Changes to a minibinder directed at CcmA

A lysine projects from a loop of the target, the heme ABC exporter ATP-binding protein CcmA of a Xanthomonadales bacterium, and meets both polar and aromatic side chains of a 70-residue, three-helix binder. All structures and binding effects described here are computed, and none is measured.

Target sequence: MSSTKPLLQLRQFLSLRGGEPVFAPLDLDLYAGEAIWLTGPNGAGKTSLLRSLLGLADSEYDRFEFDGQSLPAGWPWLRKHTAWVGHEPALKAEFTLAENLQFDLGLRGEQAVCSIDAALQKVGLPGFGELRAGTLSAGQRRRAALARLALRPARLWLLDEPLANLDTESATLLAGWMAEFVAAGGALMLTGHGQLPAVLPVRRCALELPTWN

Starting binder: MTYKEFNKRSNELYKEYLKKKKKGEDTSEVKLKLEKLFLEVFAAVDENEELQENYEYLLDFYILFEFIMN

That lysine is target K92. Every change is made in the binder, and each round is compared with the working design, the best so far.

Round 1. L34→K + Y62→F + F67→T replaces residues that rest, respectively, on target F103, on L56, and on L54 and R79. The mutant should bind far less avidly than the starting design and is discarded. It cannot be placed reliably on the target. A charge beside F103 or the loss of the ring at binder position 67 may spoil hydrophobic packing.

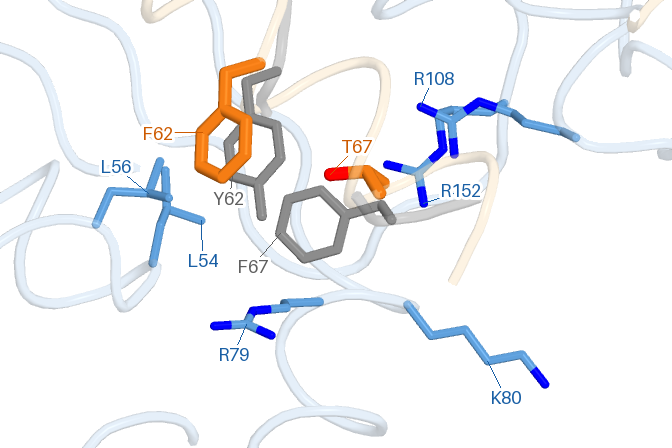
F67→T and Y62→F near target L54, L56 and R79, with old side chains gray, new ones orange and target residues blue. Only one of the repeated predictions is pictured each time, with dashes for its possible hydrogen bonds; the discussion ignores those that don't recur across predictions.

Round 2. I63→V + F67→Y alters an isoleucine touching target L56 and W84 and the ring touching L54 and R79. Predicted binding is about the same, so the starting design stays. V63 keeps its partners, Y67 trades target L54 for R108, and binder D60 gains target W84. Both changes seem conservative enough to preserve the packing.

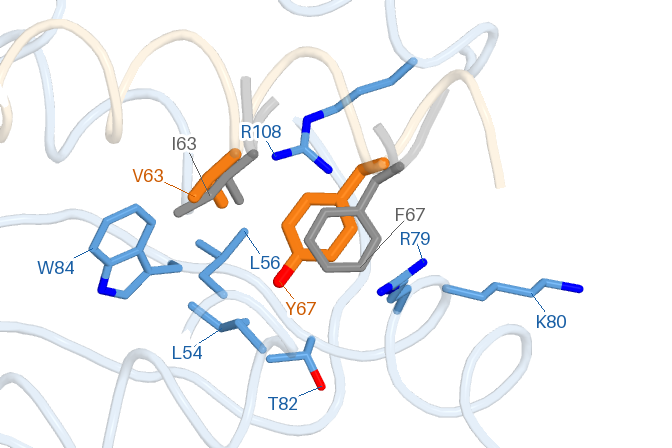
F67→Y and I63→V with target L54, L56, R79, W84 and R108.

Round 3. N7→Y + L18→P replaces a hydrogen-bond partner of target K92 and a leucine lying against F95, E99 and Q102. Swapped into the working design, the pair severely impairs predicted binding and is dropped. No dependable complex emerges. Proline probably disrupts helix 1, though the bulky tyrosine may contribute.

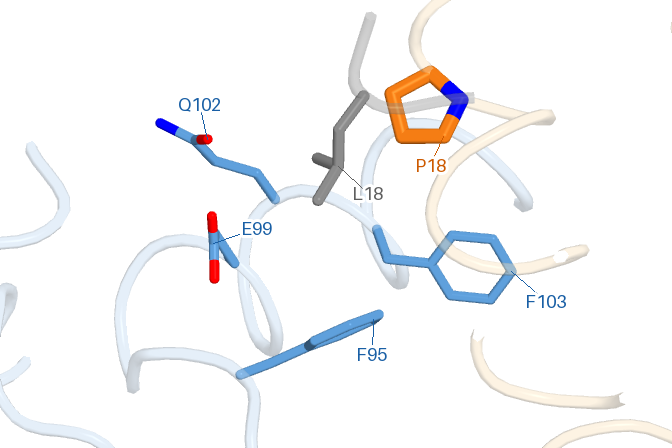
L18→P with target F95, E99, Q102 and F103.

Round 4. In S10→Y + K31→H, the original serine hydrogen-bonds to target K92, while the lysine bonds to the G106 backbone and touches L107. The mutant should bind much less avidly and is not kept. Its placement is uncertain. Tyrosine may crowd K92, and histidine may lack the lysine's reach.

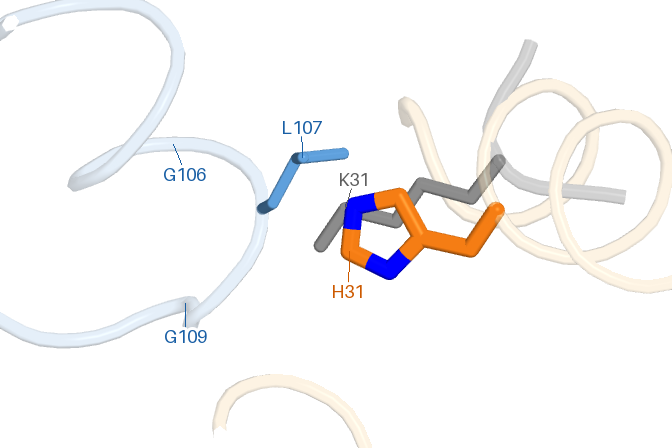
K31→H with target G106, L107 and G109.

Round 5. N11→R + Y57→D replaces an asparagine that hydrogen-bonds to target K92 and E94 and touches F95, and a tyrosine grazing E88, L91 and K92. The interface is predicted to bind far worse, and the variant is discarded. No binding mode is resolved, but repulsion is plausible, with arginine near K92 and aspartate near E88.

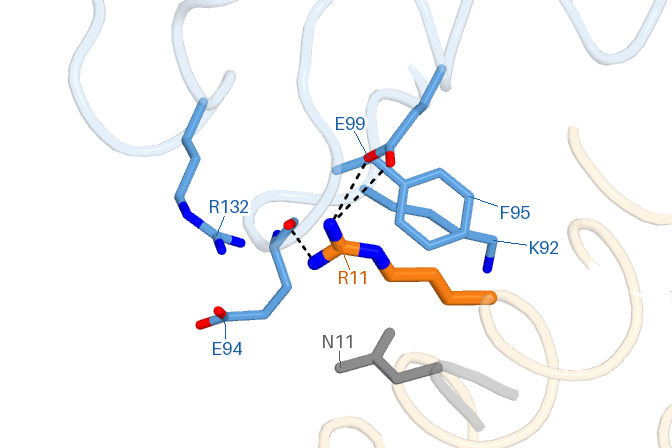
N11→R with target K92, E94 and F95.

Round 6. N11→K + E56→D + I68→V alters the same asparagine, a glutamate salt-bridged to target R51, and an isoleucine against L107 and R108. The set sharply impairs modelled binding and is dropped. Again the binder finds no clear position. Rounds 5 and 6 both put a long cation in place of N11, which suggests, without isolating it, that the neutral amide matters.

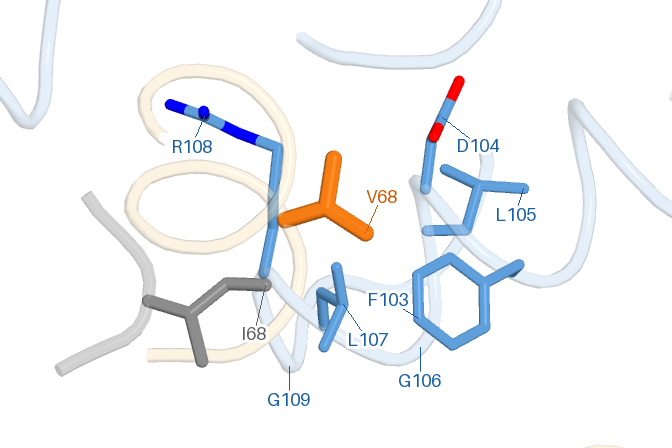
I68→V, with the variant laid onto the earlier design's pose, near target L107 and R108.

Round 7. Y14→M + I68→V + M69→F changes a tyrosine lying on target K92, F95 and F103, the isoleucine just described, and a methionine with no regular partner. The mutant should bind more avidly and becomes the working design. M14 keeps the tyrosine's contacts and adds target E99 and N100, perhaps because a flexible chain fits better between the phenylalanines. F69 makes no lasting contact. V68 retains target L107 and R108, and now seems an unlikely cause of the loss in round 6.

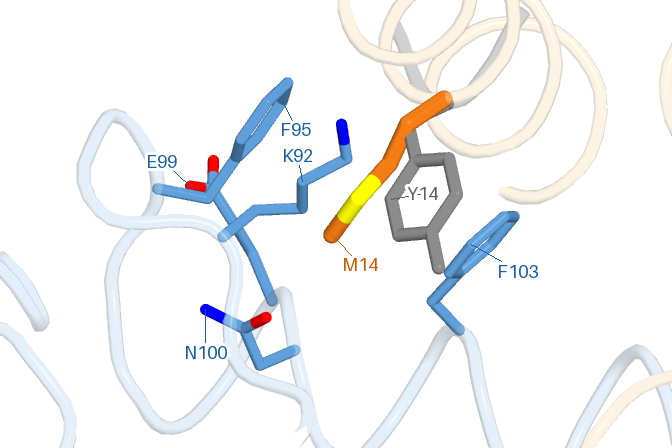
Y14→M with target K92, F95, E99, N100 and F103.

Round 8. K15→F + Y57→L + V68→I replaces a lysine on target F95, a tyrosine now touching P89 and A90 and bonded to the L91 backbone, and the valine on L107 and R108. The interface is expected to bind much as before, so the working design stands. F15 keeps target F95, L57 meets E88 and A90, and I68 touches only L107. Small gains and losses may cancel.

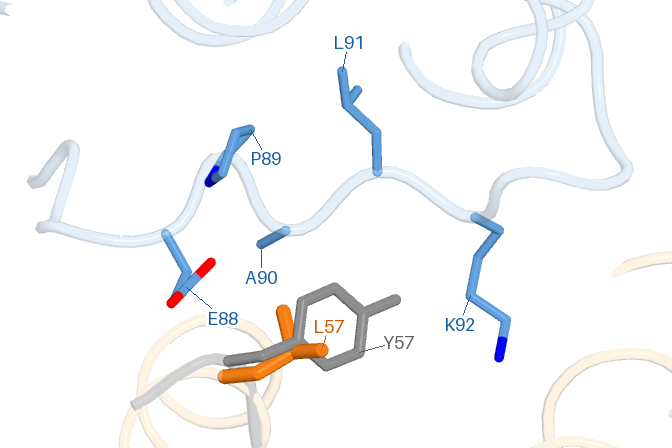
Y57→L with target E88, P89, A90 and L91.

Round 9. K15→R + F61→M alters the lysine on target F95 and a ring contacting A90, K92 and F103. The pair boosts predicted binding and is carried forward. R15 stays on F95, while M61 keeps A90 and K92 but leaves F103. Binder Y57 and D60 gain target E88, and binder L34 gains L107, although some other contacts lapse. Methionine may let helix 3 settle differently, but the contacts give no clear explanation.

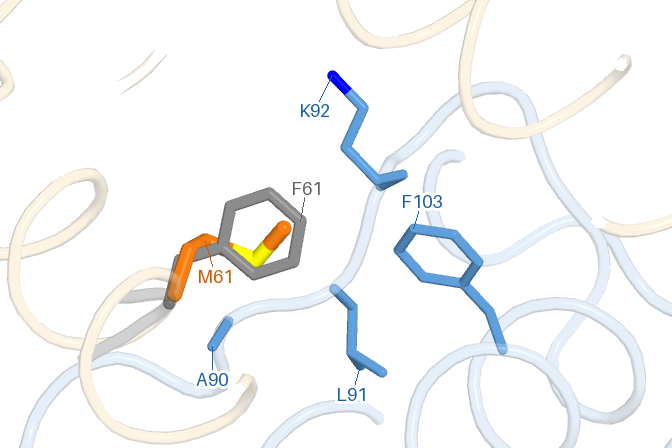
F61→M with target A90, L91, K92 and F103.

Round 10. N7→D + Y17→F + F65→Y replaces an asparagine now hydrogen-bonded to target K92 and E94, a tyrosine touching F103 and bonded to the G106 and L107 backbone, and a ring on F103 and L107. The mutant should bind more avidly and is adopted. D7 forms a salt bridge with target K92, and binder R15 forms one with E94. F17 and Y65 both lie against F103 and L107. The new charge pairs plausibly outweigh the lost hydrogen bonds.

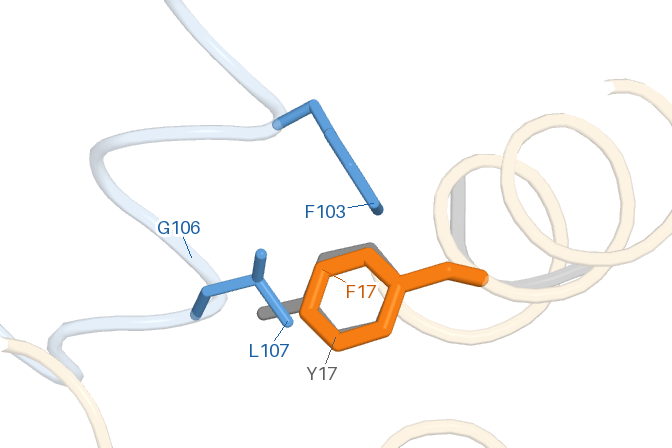
Y17→F with target F103, G106 and L107.

Round 11. F17→H + L59→D + V68→S puts polar groups in place of residues touching, respectively, target F103, G106 and L107; R51; and L107 and R108. Computed binding is essentially unchanged, and the variant is not adopted. H17 keeps the ring's partners and S68 disengages. D59 pairs with target R51 as binder E56 loses that salt bridge, so one attraction may simply replace another.

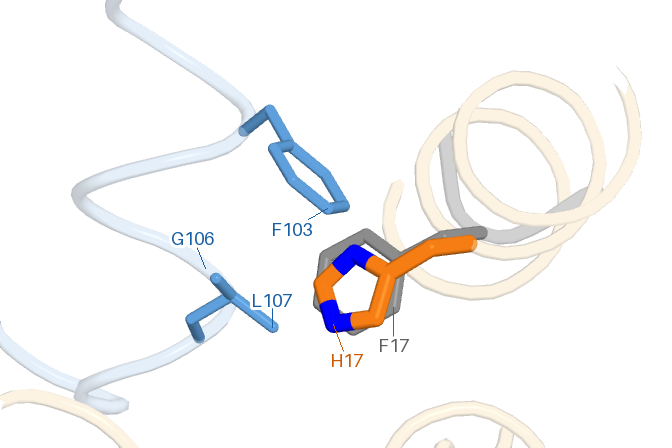
F17→H with target F103, G106 and L107.

Round 12. L18→I + E66→K alters a leucine spanning target F95, E99, Q102 and F103, and a glutamate that now only brushes L56. The pair impairs predicted binding and is dropped. I18 loses Q102 and F103, and K66 has no stable partner. Branching nearer the backbone probably keeps isoleucine from covering the patch, though the charge reversal may also count.

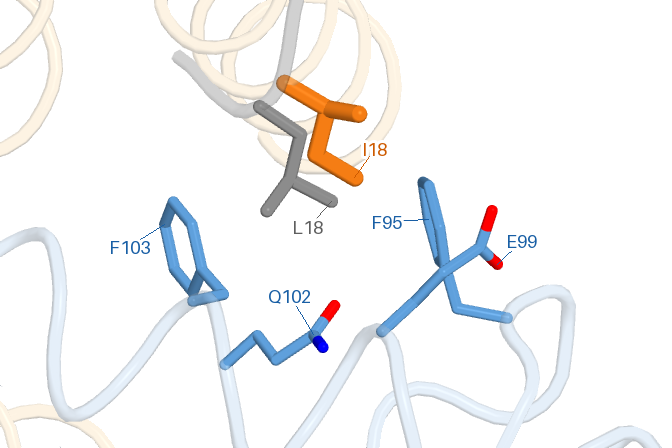
L18→I with target F95, E99, Q102 and F103.

Round 13. Y65→W + E66→V replaces the tyrosine on target F103 and L107 and the same peripheral glutamate. The mutant should bind more avidly and becomes the working design. W65 holds both partners and also reaches target K92, while binder F67 gains L56. Since V66 makes no persistent contact, the larger ring is the likelier contributor.

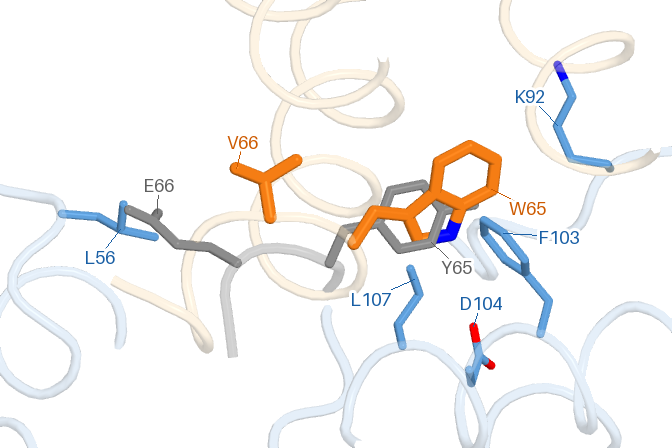
Y65→W and E66→V with target L56, K92, F103, D104 and L107.

Round 14. F17→L + L18→H + D60→L changes the ring on target F103, G106 and L107, the leucine of round 12, and an aspartate hydrogen-bonded to the H87 and E88 backbone. The interface is predicted to bind far worse, and the variant is discarded. L17 keeps its partners. H18 bonds to the target E99 backbone but loses F95, and L60 touches W84 and E88 without the former hydrogen bonds. Either loss could underlie the decline.

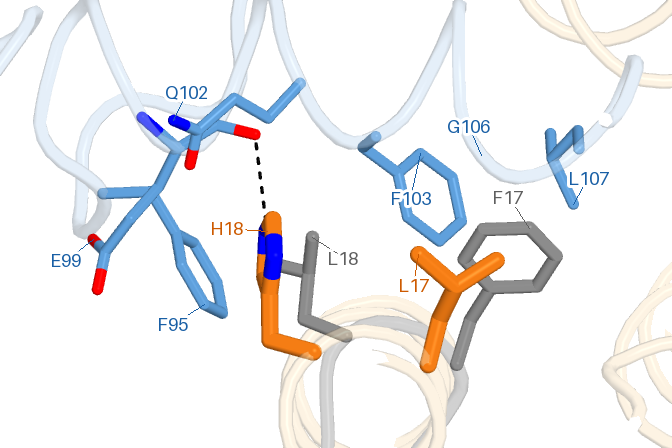
L18→H and F17→L with target F95, E99, Q102, F103 and L107.

Round 15. L59→Q + F69→N replaces a leucine against target R51 and a ring that now rests on L107 and R108. The pair does not appreciably alter modelled binding and is not kept. Q59 adds a hydrogen bond to R51, and N69 retains the ring's partners. These positions may be exposed enough that polar contacts gain little over contact with water.

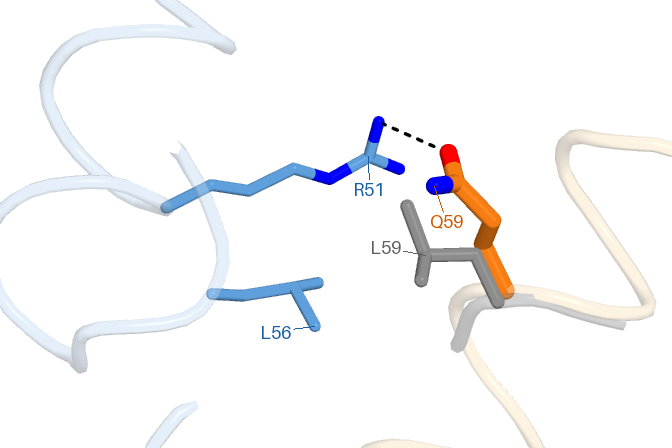
L59→Q with target R51 and L56.

The best design is that of round 13, which is predicted to bind far better than the start, with a confidently modelled interface. It carries N7→D + Y14→M + K15→R + Y17→F + F61→M + F65→W + E66→V + I68→V + M69→F.

Final binder: MTYKEFDKRSNELMREFLKKKKKGEDTSEVKLKLEKLFLEVFAAVDENEELQENYEYLLDMYILWVFVFN

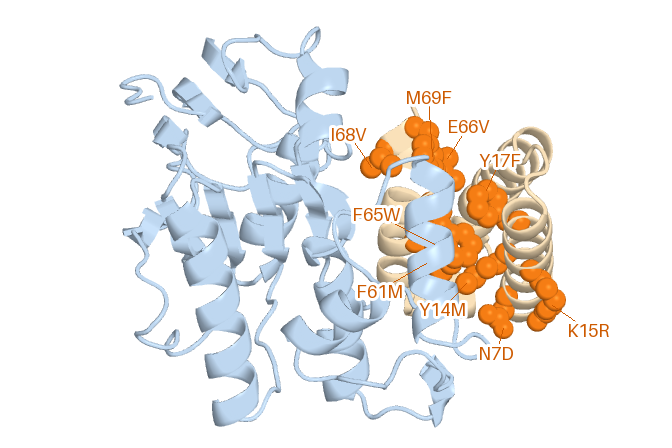
The whole final complex, with the target pale blue, the binder pale orange and side chains that differ from the start as orange spheres.

The predictions favor a binder that meets target K92 and E94 with matched polar groups: an acid at binder position 7, small neutral hydrogen-bonding side chains at 10 and 11, and arginine at 15. Over target F95, F103 and L107 they favor nonpolar cover from binder M14, F17, L18, L34 and W65, with M61 alongside on target A90 and K92. Binder D60 suits the backbone of target H87 and E88, while an aliphatic residue at 63 and an aromatic at 67 suit the surface around target L56, R79 and W84. Binder positions 59, 68 and 69 appear tolerant of polar residues.

Because the changes come in groups, each preference is an inference. On that basis, the predictions disfavor cations at binder positions 11 and 34, bulky rings at 7 and 10, a hydrophobic residue at 60, a small polar one at 67, and proline, isoleucine or histidine in place of L18.